Scientist: What is the starting design, and how does it sit on its target?

The target is the bacterial prophage CP4-57 regulatory protein AlpA: MSKVTSATGRHTSNTNAGTHTIARLPTAQAESGYSRSTIYLRMSQGLWTQQIRLGPRCIGWPASEISALNAARIAGKTDEEIRALVVKLEAARKSAA

The binder is a nanobody: QGQLVESGGGLVQPGGSLRLSCADAGSSFSSNNMAWYRQAPGKERELVARITTDDIASYADFVKGRFTISRDNAKSTLYLQMNSLKPEDTAMYYCARQEYSRDSSKEYWGQGTRVTVSA

This is the structural model for those sequences.
Amino acid sequence: MSKVTSATGRHTSNTNAGTHTIARLPTAQAESGYSRSTIYLRMSQGLWTQQIRLGPRCIGWPASEISALNAARIAGKTDEEIRALVVKLEAARKSAA
Amino acid sequence: QGQLVESGGGLVQPGGSLRLSCADAGSSFSSNNMAWYRQAPGKERELVARITTDDIASYADFVKGRFTISRDNAKSTLYLQMNSLKPEDTAMYYCARQEYSRDSSKEYWGQGTRVTVSA
Repeated sequence: MSKVTSATGRHTSNTNAGTHTIARLPTAQAESGYSRSTIYLRMSQGLWTQQIRLGPRCIGWPASEISALNAARIAGKTDEEIRALVVKLEAARKSAA
Repeated sequence: QGQLVESGGGLVQPGGSLRLSCADAGSSFSSNNMAWYRQAPGKERELVARITTDDIASYADFVKGRFTISRDNAKSTLYLQMNSLKPEDTAMYYCARQEYSRDSSKEYWGQGTRVTVSA
């Protein structure tokens, strides 16, 4: 069974509850196609949202933000457009209640 | 880690200007993105602007070209030039250093400087 790749049945993505799923680094790498060092480089360039601290030595990103950043790359958005998206995504965290 | 100290806040009339400064006593200023946040009374803290290590600036939509973030790595100082100020810009403004490394997942904050825009 492809439960692992079945997006809606296995992953906790649920639009009516907002974006509560947090992807840890291995998942963020798998979903984005980026290495660890590339994700951190992109954060330093303003092209990836800031990581959320989940606990000691444990960090992640909202899964919806990874999806949005992927969609922007697939659509061919410029770095300037992606930096603007990153600011919007981070601002939206304040309303995720 | 370092200590961030904001200054330059004050009382200004609508349409006026202020220049905020943030001195970073730490040794990692030039290696990290820097940001300004603000928090108005009764509201949540929100990003105002970010500047990357390569001097590329990003702004929240409400800025609408009125503010300019800049950095001076030689002085380890972050700036926010605020023009055309409005009463809704009244807030405590905080400087932040955003460290992105495998050993540090931290955002460091100053104590803030108060900006009041009123007639």

Colleague: All structures and outcomes here are computed predictions rather than measurements. Numbering is sequential along each chain, not an antibody scheme. In CDR1, N33 hydrogen-bonds to the backbone of target M43 and S44. In CDR3, Y100 packs against those residues and target Q50, also hydrogen-bonding to the glutamine. In CDR2, R50 forms a salt bridge with target E90, while T52 and I56 rest on target Q45 and R83, respectively. Framework L47 covers target V87.

Scientist: What does S58A do in CDR2?

Colleague: It is predicted to be tolerated, without gain. Serine grazes target R83 and V87, while alanine settles against R83, so the hydroxyl seems dispensable. The starting design remains the incumbent, the best so far, on which each mutant is built.

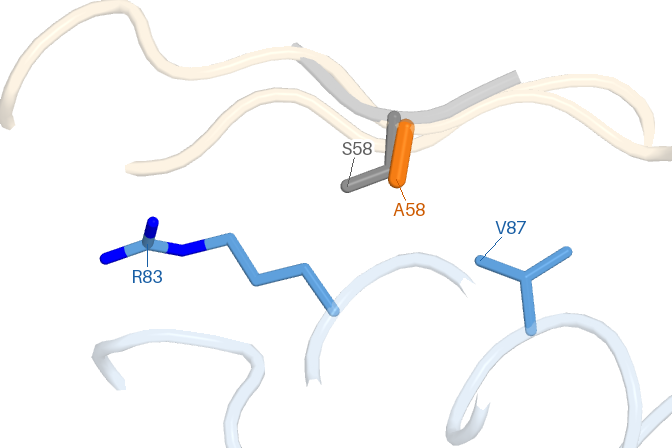
S58A beside target R83 and V87, with the old side chain gray, the new one orange and target residues blue. Only one of the repeated predictions is pictured each time, with dashes for its possible hydrogen bonds; a bond that most other predictions lack is treated as absent in the text.

Scientist: And R102D, in CDR3?

Colleague: This edit is predicted to destabilize the complex and is dropped. Arginine only brushes target R36, yet the mutant has no reliable pose. The contacts don't explain that, since an acid might be expected to suit a nearby arginine.

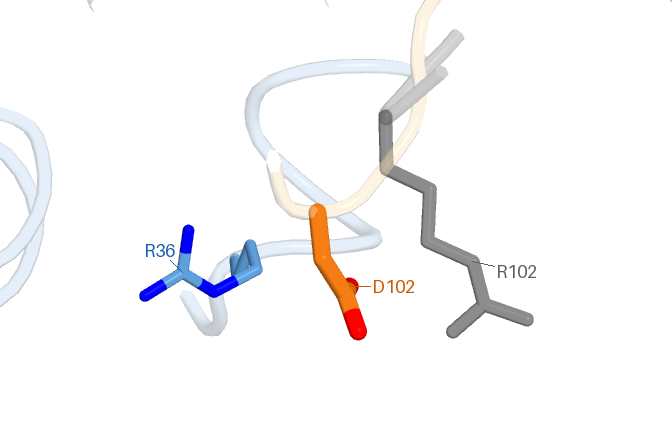
R102D beside target R36.

Scientist: How does R50N fare?

Colleague: It is predicted to be damaging, so arginine stays. The mutant cannot be placed confidently, probably because short, neutral asparagine cannot replace the salt bridge to target E90.

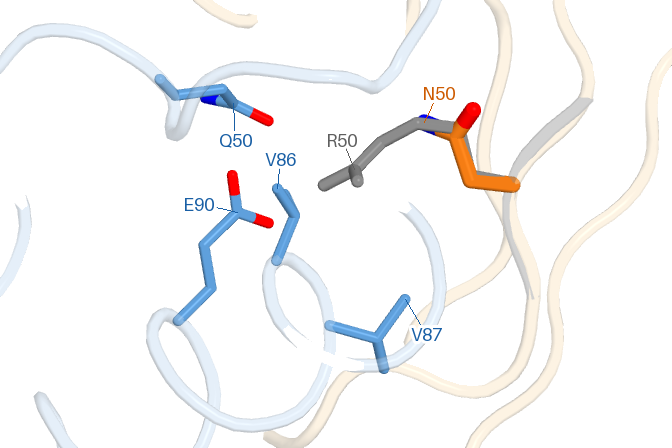
R50N overlaid on the earlier pose, near target V86, V87 and E90.

Scientist: What about S105D in CDR3?

Colleague: Predicted stability is about unchanged, and the incumbent stands. Where serine skims target Q51 and R53, aspartate packs against both and forms a salt bridge with R53. Binder R102 also settles on target R36, and the binder's S104 backbone hydrogen-bonds to target Q51. The cost of stripping water from the acid may offset these gains.

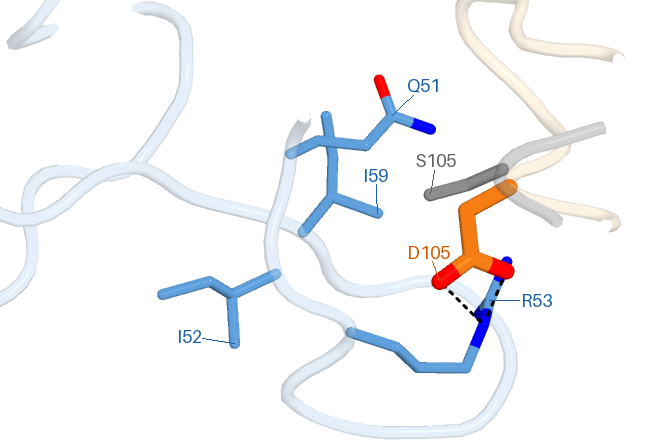
S105D beside target Q51, I52, R53 and I59.

Scientist: What happens with Y100G?

Colleague: It is predicted to destabilize the complex, so tyrosine stays. Glycine has no side chain to lay against target M43, S44 and Q50, and no dependable pose emerges. It may also loosen the loop.

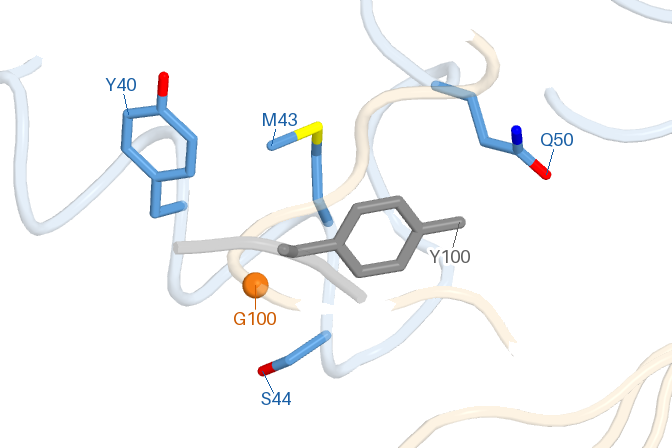
Y100G overlaid on the earlier pose, near target Y40, M43, S44 and Q50.

Scientist: And S105A?

Colleague: That is predicted to be advantageous, and the mutant becomes the incumbent. Light contact shifts from target Q51 and R53 to target Y40 and Q51, and the binder's framework E44 now meets target K94. A methyl may suit the aromatic neighbour, though such faint contacts explain little.

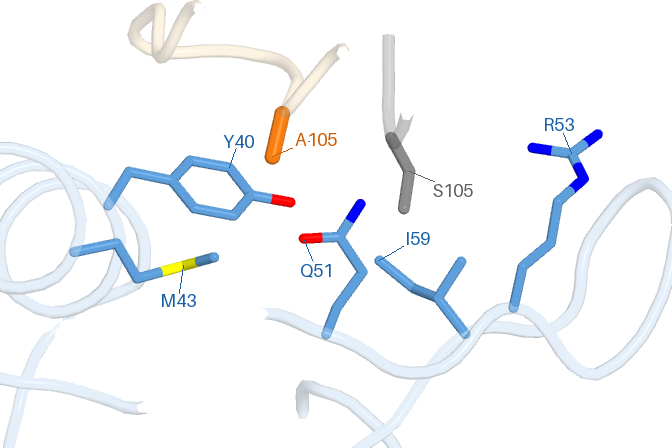
S105A beside target Y40, Q51 and R53.

Scientist: What comes of N33F+Y59F+Y100L+R102K?

Colleague: The set is predicted to be severely damaging and is discarded. In the incumbent, N33 and Y100 engage target M43 and S44, Y59 in CDR2 grazes target V87, and R102 skims target R36 and Y40. The mutant has no trustworthy pose. Phenylalanine cannot make asparagine's hydrogen bonds, but no single edit can be blamed.

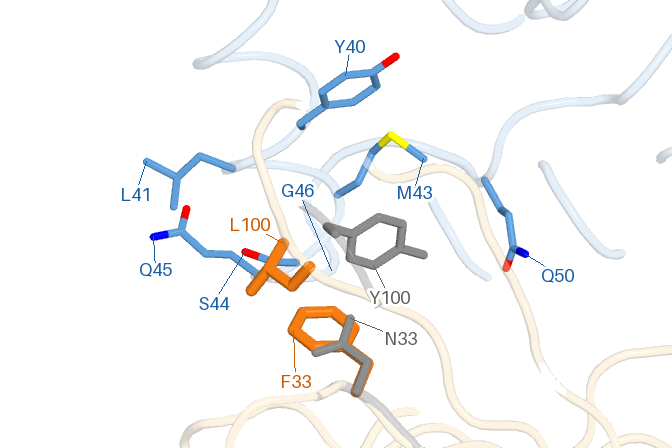
Y100L and N33F overlaid on the earlier pose, near target M43, S44 and Q50.

Scientist: How about R102E?

Colleague: It is predicted to destabilize the complex greatly, so arginine remains. Light contacts with target R36 and Y40 give way to an uncertain placement. Together with R102D, this suggests negative charge is unwelcome here, for reasons the contacts don't reveal.

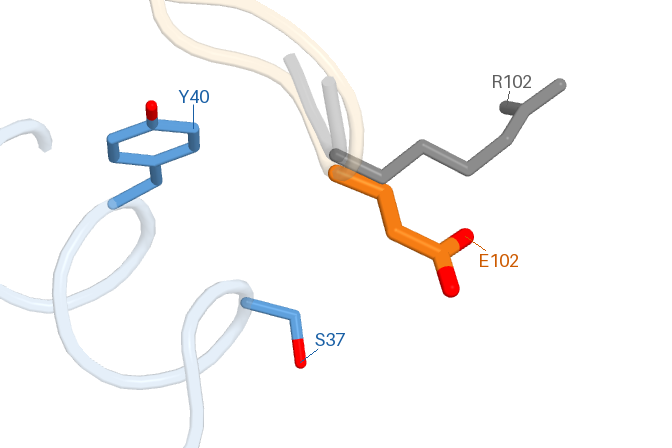
R102E beside target S37 and Y40.

Scientist: And S31L+A105S+K106D+E107Q, across CDR1 and CDR3?

Colleague: Heavy damage is predicted, and the incumbent holds. Binder S31 and K106 have no lasting contacts, A105 grazes target Y40 and Q51, and E107 hydrogen-bonds to target Q50. The mutant finds no convincing pose. It reverses the helpful alanine edit, but the effects cannot be separated.

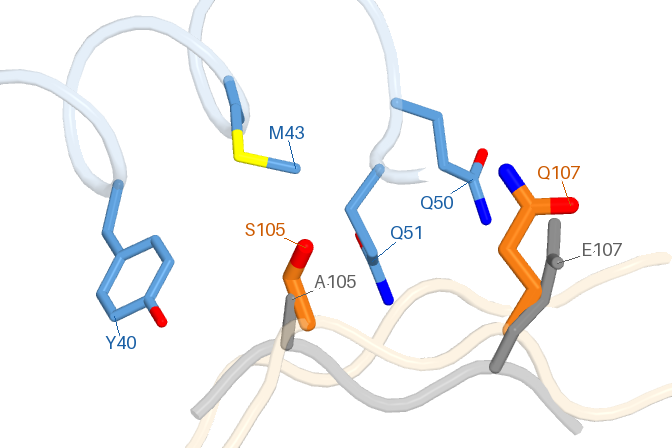
A105S and E107Q overlaid on the earlier pose, near target Y40, Q50 and Q51.

Scientist: What does T52H do?

Colleague: It is predicted to be tolerated, but no better, and isn't carried forward. Histidine keeps threonine's packing on target Q45 and reaches target G46, hydrogen-bonding to its backbone. Binder D54 also gains a salt bridge with target R83. There seems to be room here, but extra contacts need not add stability.

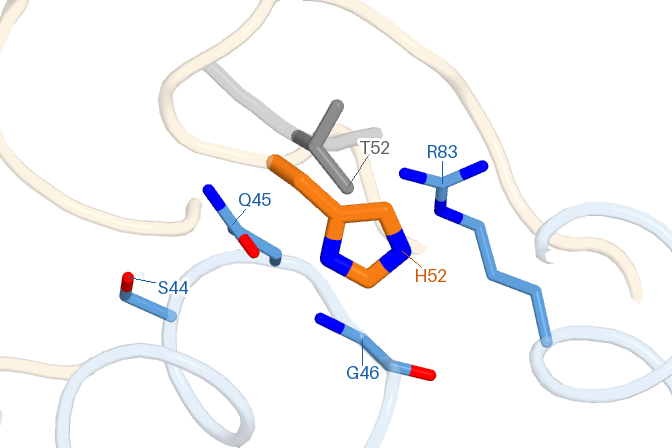
T52H beside target S44, Q45, G46 and R83.

Scientist: What about S104R in CDR3?

Colleague: This edit is predicted to stabilize the complex and joins S105A in the incumbent. Serine and arginine alike only brush target Y40, so the contacts leave the gain unexplained.

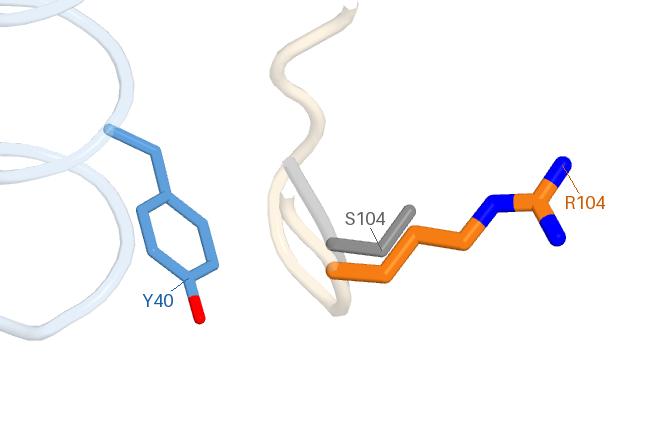
S104R beside target Y40.

Scientist: How does N33R+I56F+Y59F+S101I turn out?

Colleague: It is predicted to be very damaging and is set aside. In the incumbent, N33 bonds to the backbone of target M43 and S44, I56 rests on target R83, and Y59 and S101 skim target V87 and Y40, respectively. The mutant cannot be positioned reliably. Larger side chains may crowd the interface, though none is isolated here.

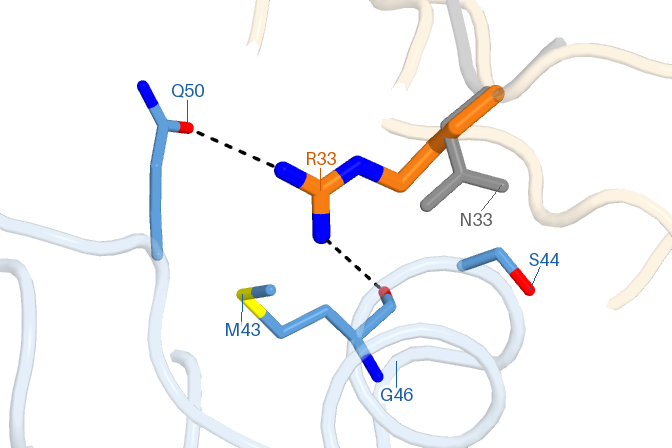
N33R beside target M43, S44, G46 and Q50.

Scientist: And Y100W?

Colleague: Strong destabilization is predicted, so tyrosine stays. It fits against target Y40, M43 and S44 and hydrogen-bonds to target Q50, whereas tryptophan yields no credible pose. With glycine also unfavorable, the site seems to need a particular size and shape.

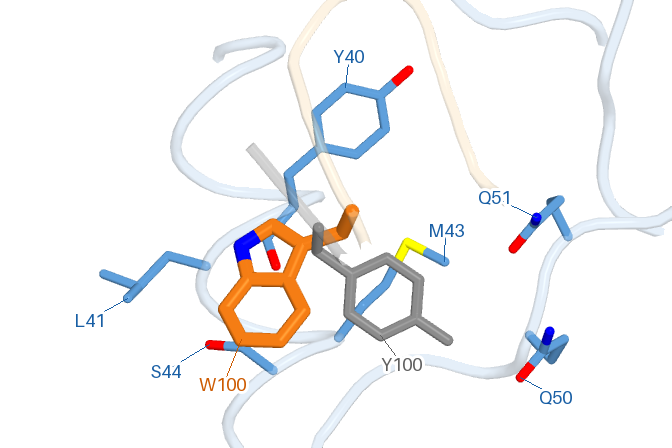
Y100W overlaid on the earlier pose, near target Y40, M43, S44 and Q50.

Scientist: What follows from E107R?

Colleague: It is predicted to be severely damaging and isn't kept. Glutamate accepts a hydrogen bond from target Q50, while the mutant's placement is unresolved. Arginine's longer, positive side chain cannot act as an acceptor, which may be the reason.

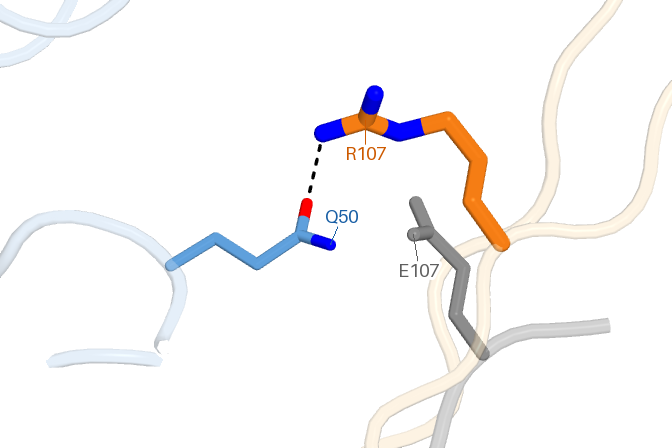
E107R beside target Q50.

Scientist: What about I56V+Y100D+K106S+E107D?

Colleague: These edits are predicted to destabilize the complex sharply, leaving the incumbent in place. Beforehand, I56 meets target R83, Y100 covers target Y40, M43 and S44, K106 grazes target Q51 and R53, and both Y100 and E107 bond to target Q50. Afterward, there is no reliable pose. Every edit shortens a side chain, and losing the ring plausibly contributes, given Y100G.

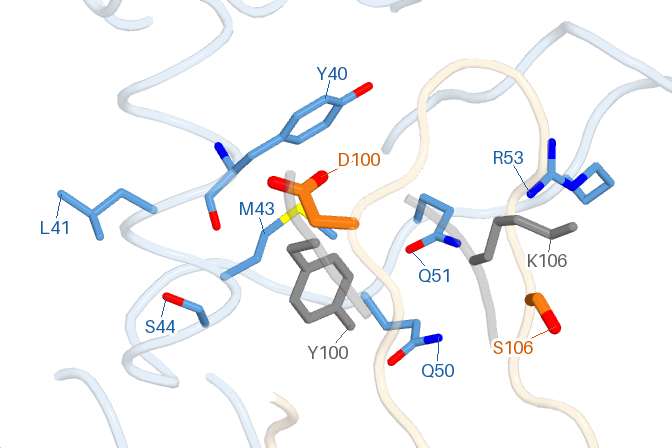
Y100D and K106S overlaid on the earlier pose, near target M43, S44, Q50, Q51 and R53.

Scientist: And E107Y?

Colleague: It is predicted to be advantageous, making a new incumbent. Tyrosine packs against target Q50 in place of glutamate's hydrogen bond. The binder's framework Y37 now bonds to that glutamine, and binder D103 meets target R36. Meanwhile, binder Y100 loses its bond to target Q50, and N33 loses its bond to target M43 and its packing on target S44. The new arrangement apparently outweighs those losses.

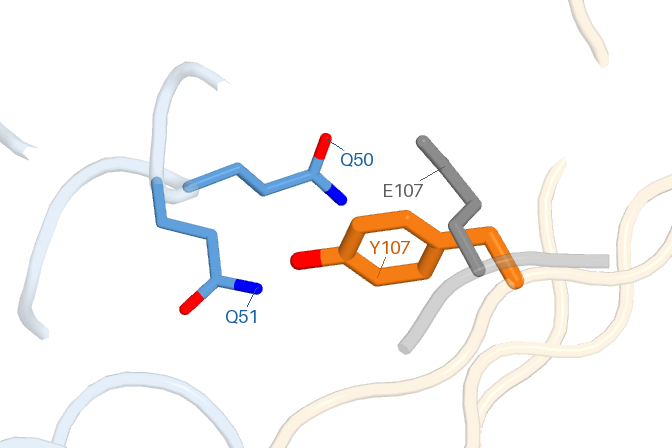
E107Y beside target Q50 and Q51.

Scientist: What does S30A+T52I+D55S+Y100F do?

Colleague: The combination is predicted to stabilize the complex, and all its edits enter the incumbent. Binder positions 30 and 55 make no lasting contact before or after. Isoleucine packs against target Q45, where threonine now only skims target S44 and Q45. Phenylalanine keeps the ring on target M43 and S44, shedding a hydroxyl that no longer bonds to target Q50. Either could help, but the credit belongs to the set.

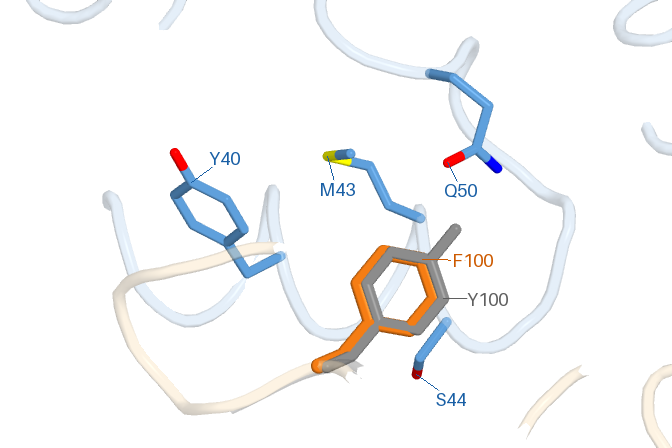
Y100F beside target Y40, M43, S44 and Q50.

Scientist: How about R102Y?

Colleague: It is predicted to be tolerated, with no advantage, so the incumbent stays. Both side chains brush target R36, S37 and Y40, although binder E44 loses its contact with target K94. Positive charge therefore seems unnecessary at this position.

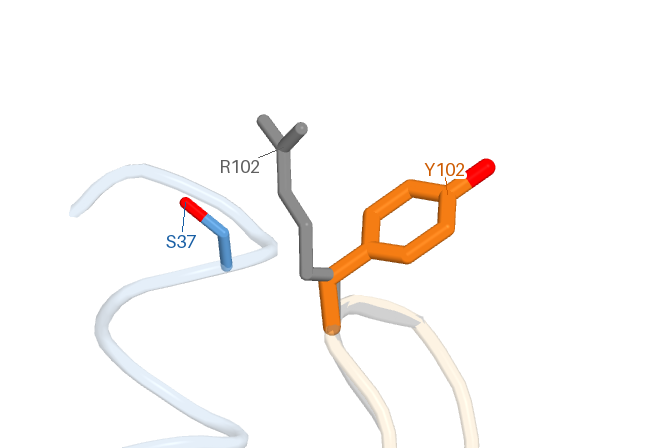
R102Y beside target S37.

Scientist: And I52T+F100Y+D103S+Y107R?

Colleague: This mutant is predicted to be highly damaging and is discarded. Binder T52 only grazes target S44 and Q45, losing isoleucine's packing. Y100 keeps the ring contacts and regains its bond to target Q50, while S103 trades packing on target R36 for a backbone hydrogen bond. R107 loses tyrosine's packing on target Q50 and Q51, along with the bond to Q50 it makes in the incumbent. Given E107R, arginine is a likely contributor, though it isn't isolated here.

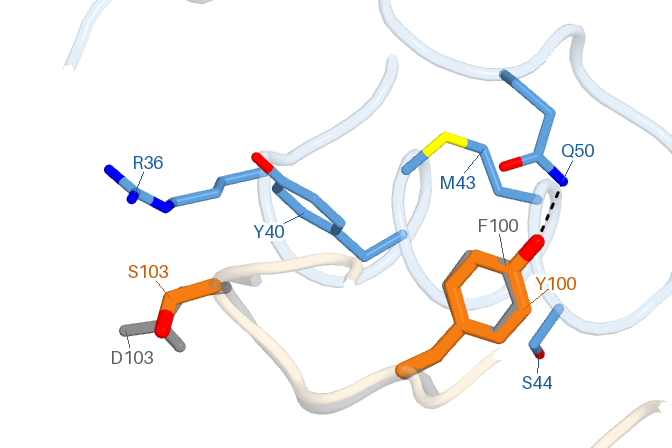
F100Y and D103S beside target R36, M43, S44 and Q50.

Scientist: Which design is best overall?

Colleague: It carries S30A+T52I+D55S+Y100F+S104R+S105A+E107Y, and is predicted to form a far more stable complex than the starting design, with a confidently modelled interface.

Its sequence is: QGQLVESGGGLVQPGGSLRLSCADAGSSFASNNMAWYRQAPGKERELVARIITDSIASYADFVKGRFTISRDNAKSTLYLQMNSLKPEDTAMYYCARQEFSRDRAKYYWGQGTRVTVSA

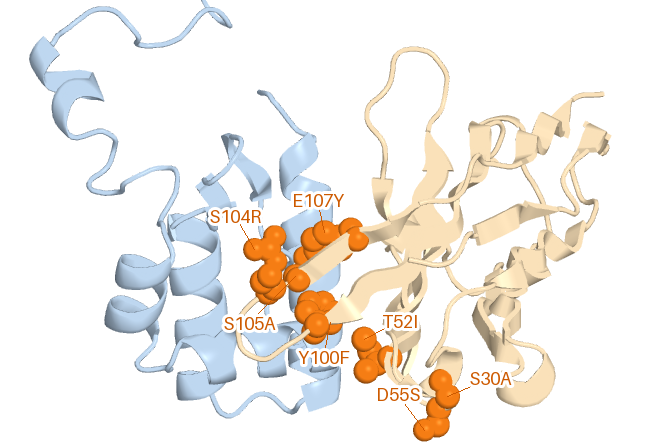
The final complex, with the target pale blue, the binder pale orange and side chains that differ from the start as orange spheres.

Scientist: So what does this target want from a binder?

Colleague: The predictions favor a single aromatic ring at binder position 100, against target M43 and S44, and tyrosine at 107, against target Q50 and Q51. They favor arginine at 50 to pair with target E90, a small alanine at 105 beside target Y40 and, less explicably, arginine at 104. In support, binder N33 bonds to the target's S44 backbone, hydrophobic L47, I52 and I56 cover target V87, Q45 and R83, and acidic E44, E46, D61 and D103 lie against the target's basic K94, K88 and R36.

They disfavor acids at binder position 102, glycine or tryptophan at 100, asparagine at 50 and arginine at 107. They also give no automatic reward for an added hydrogen bond or salt bridge.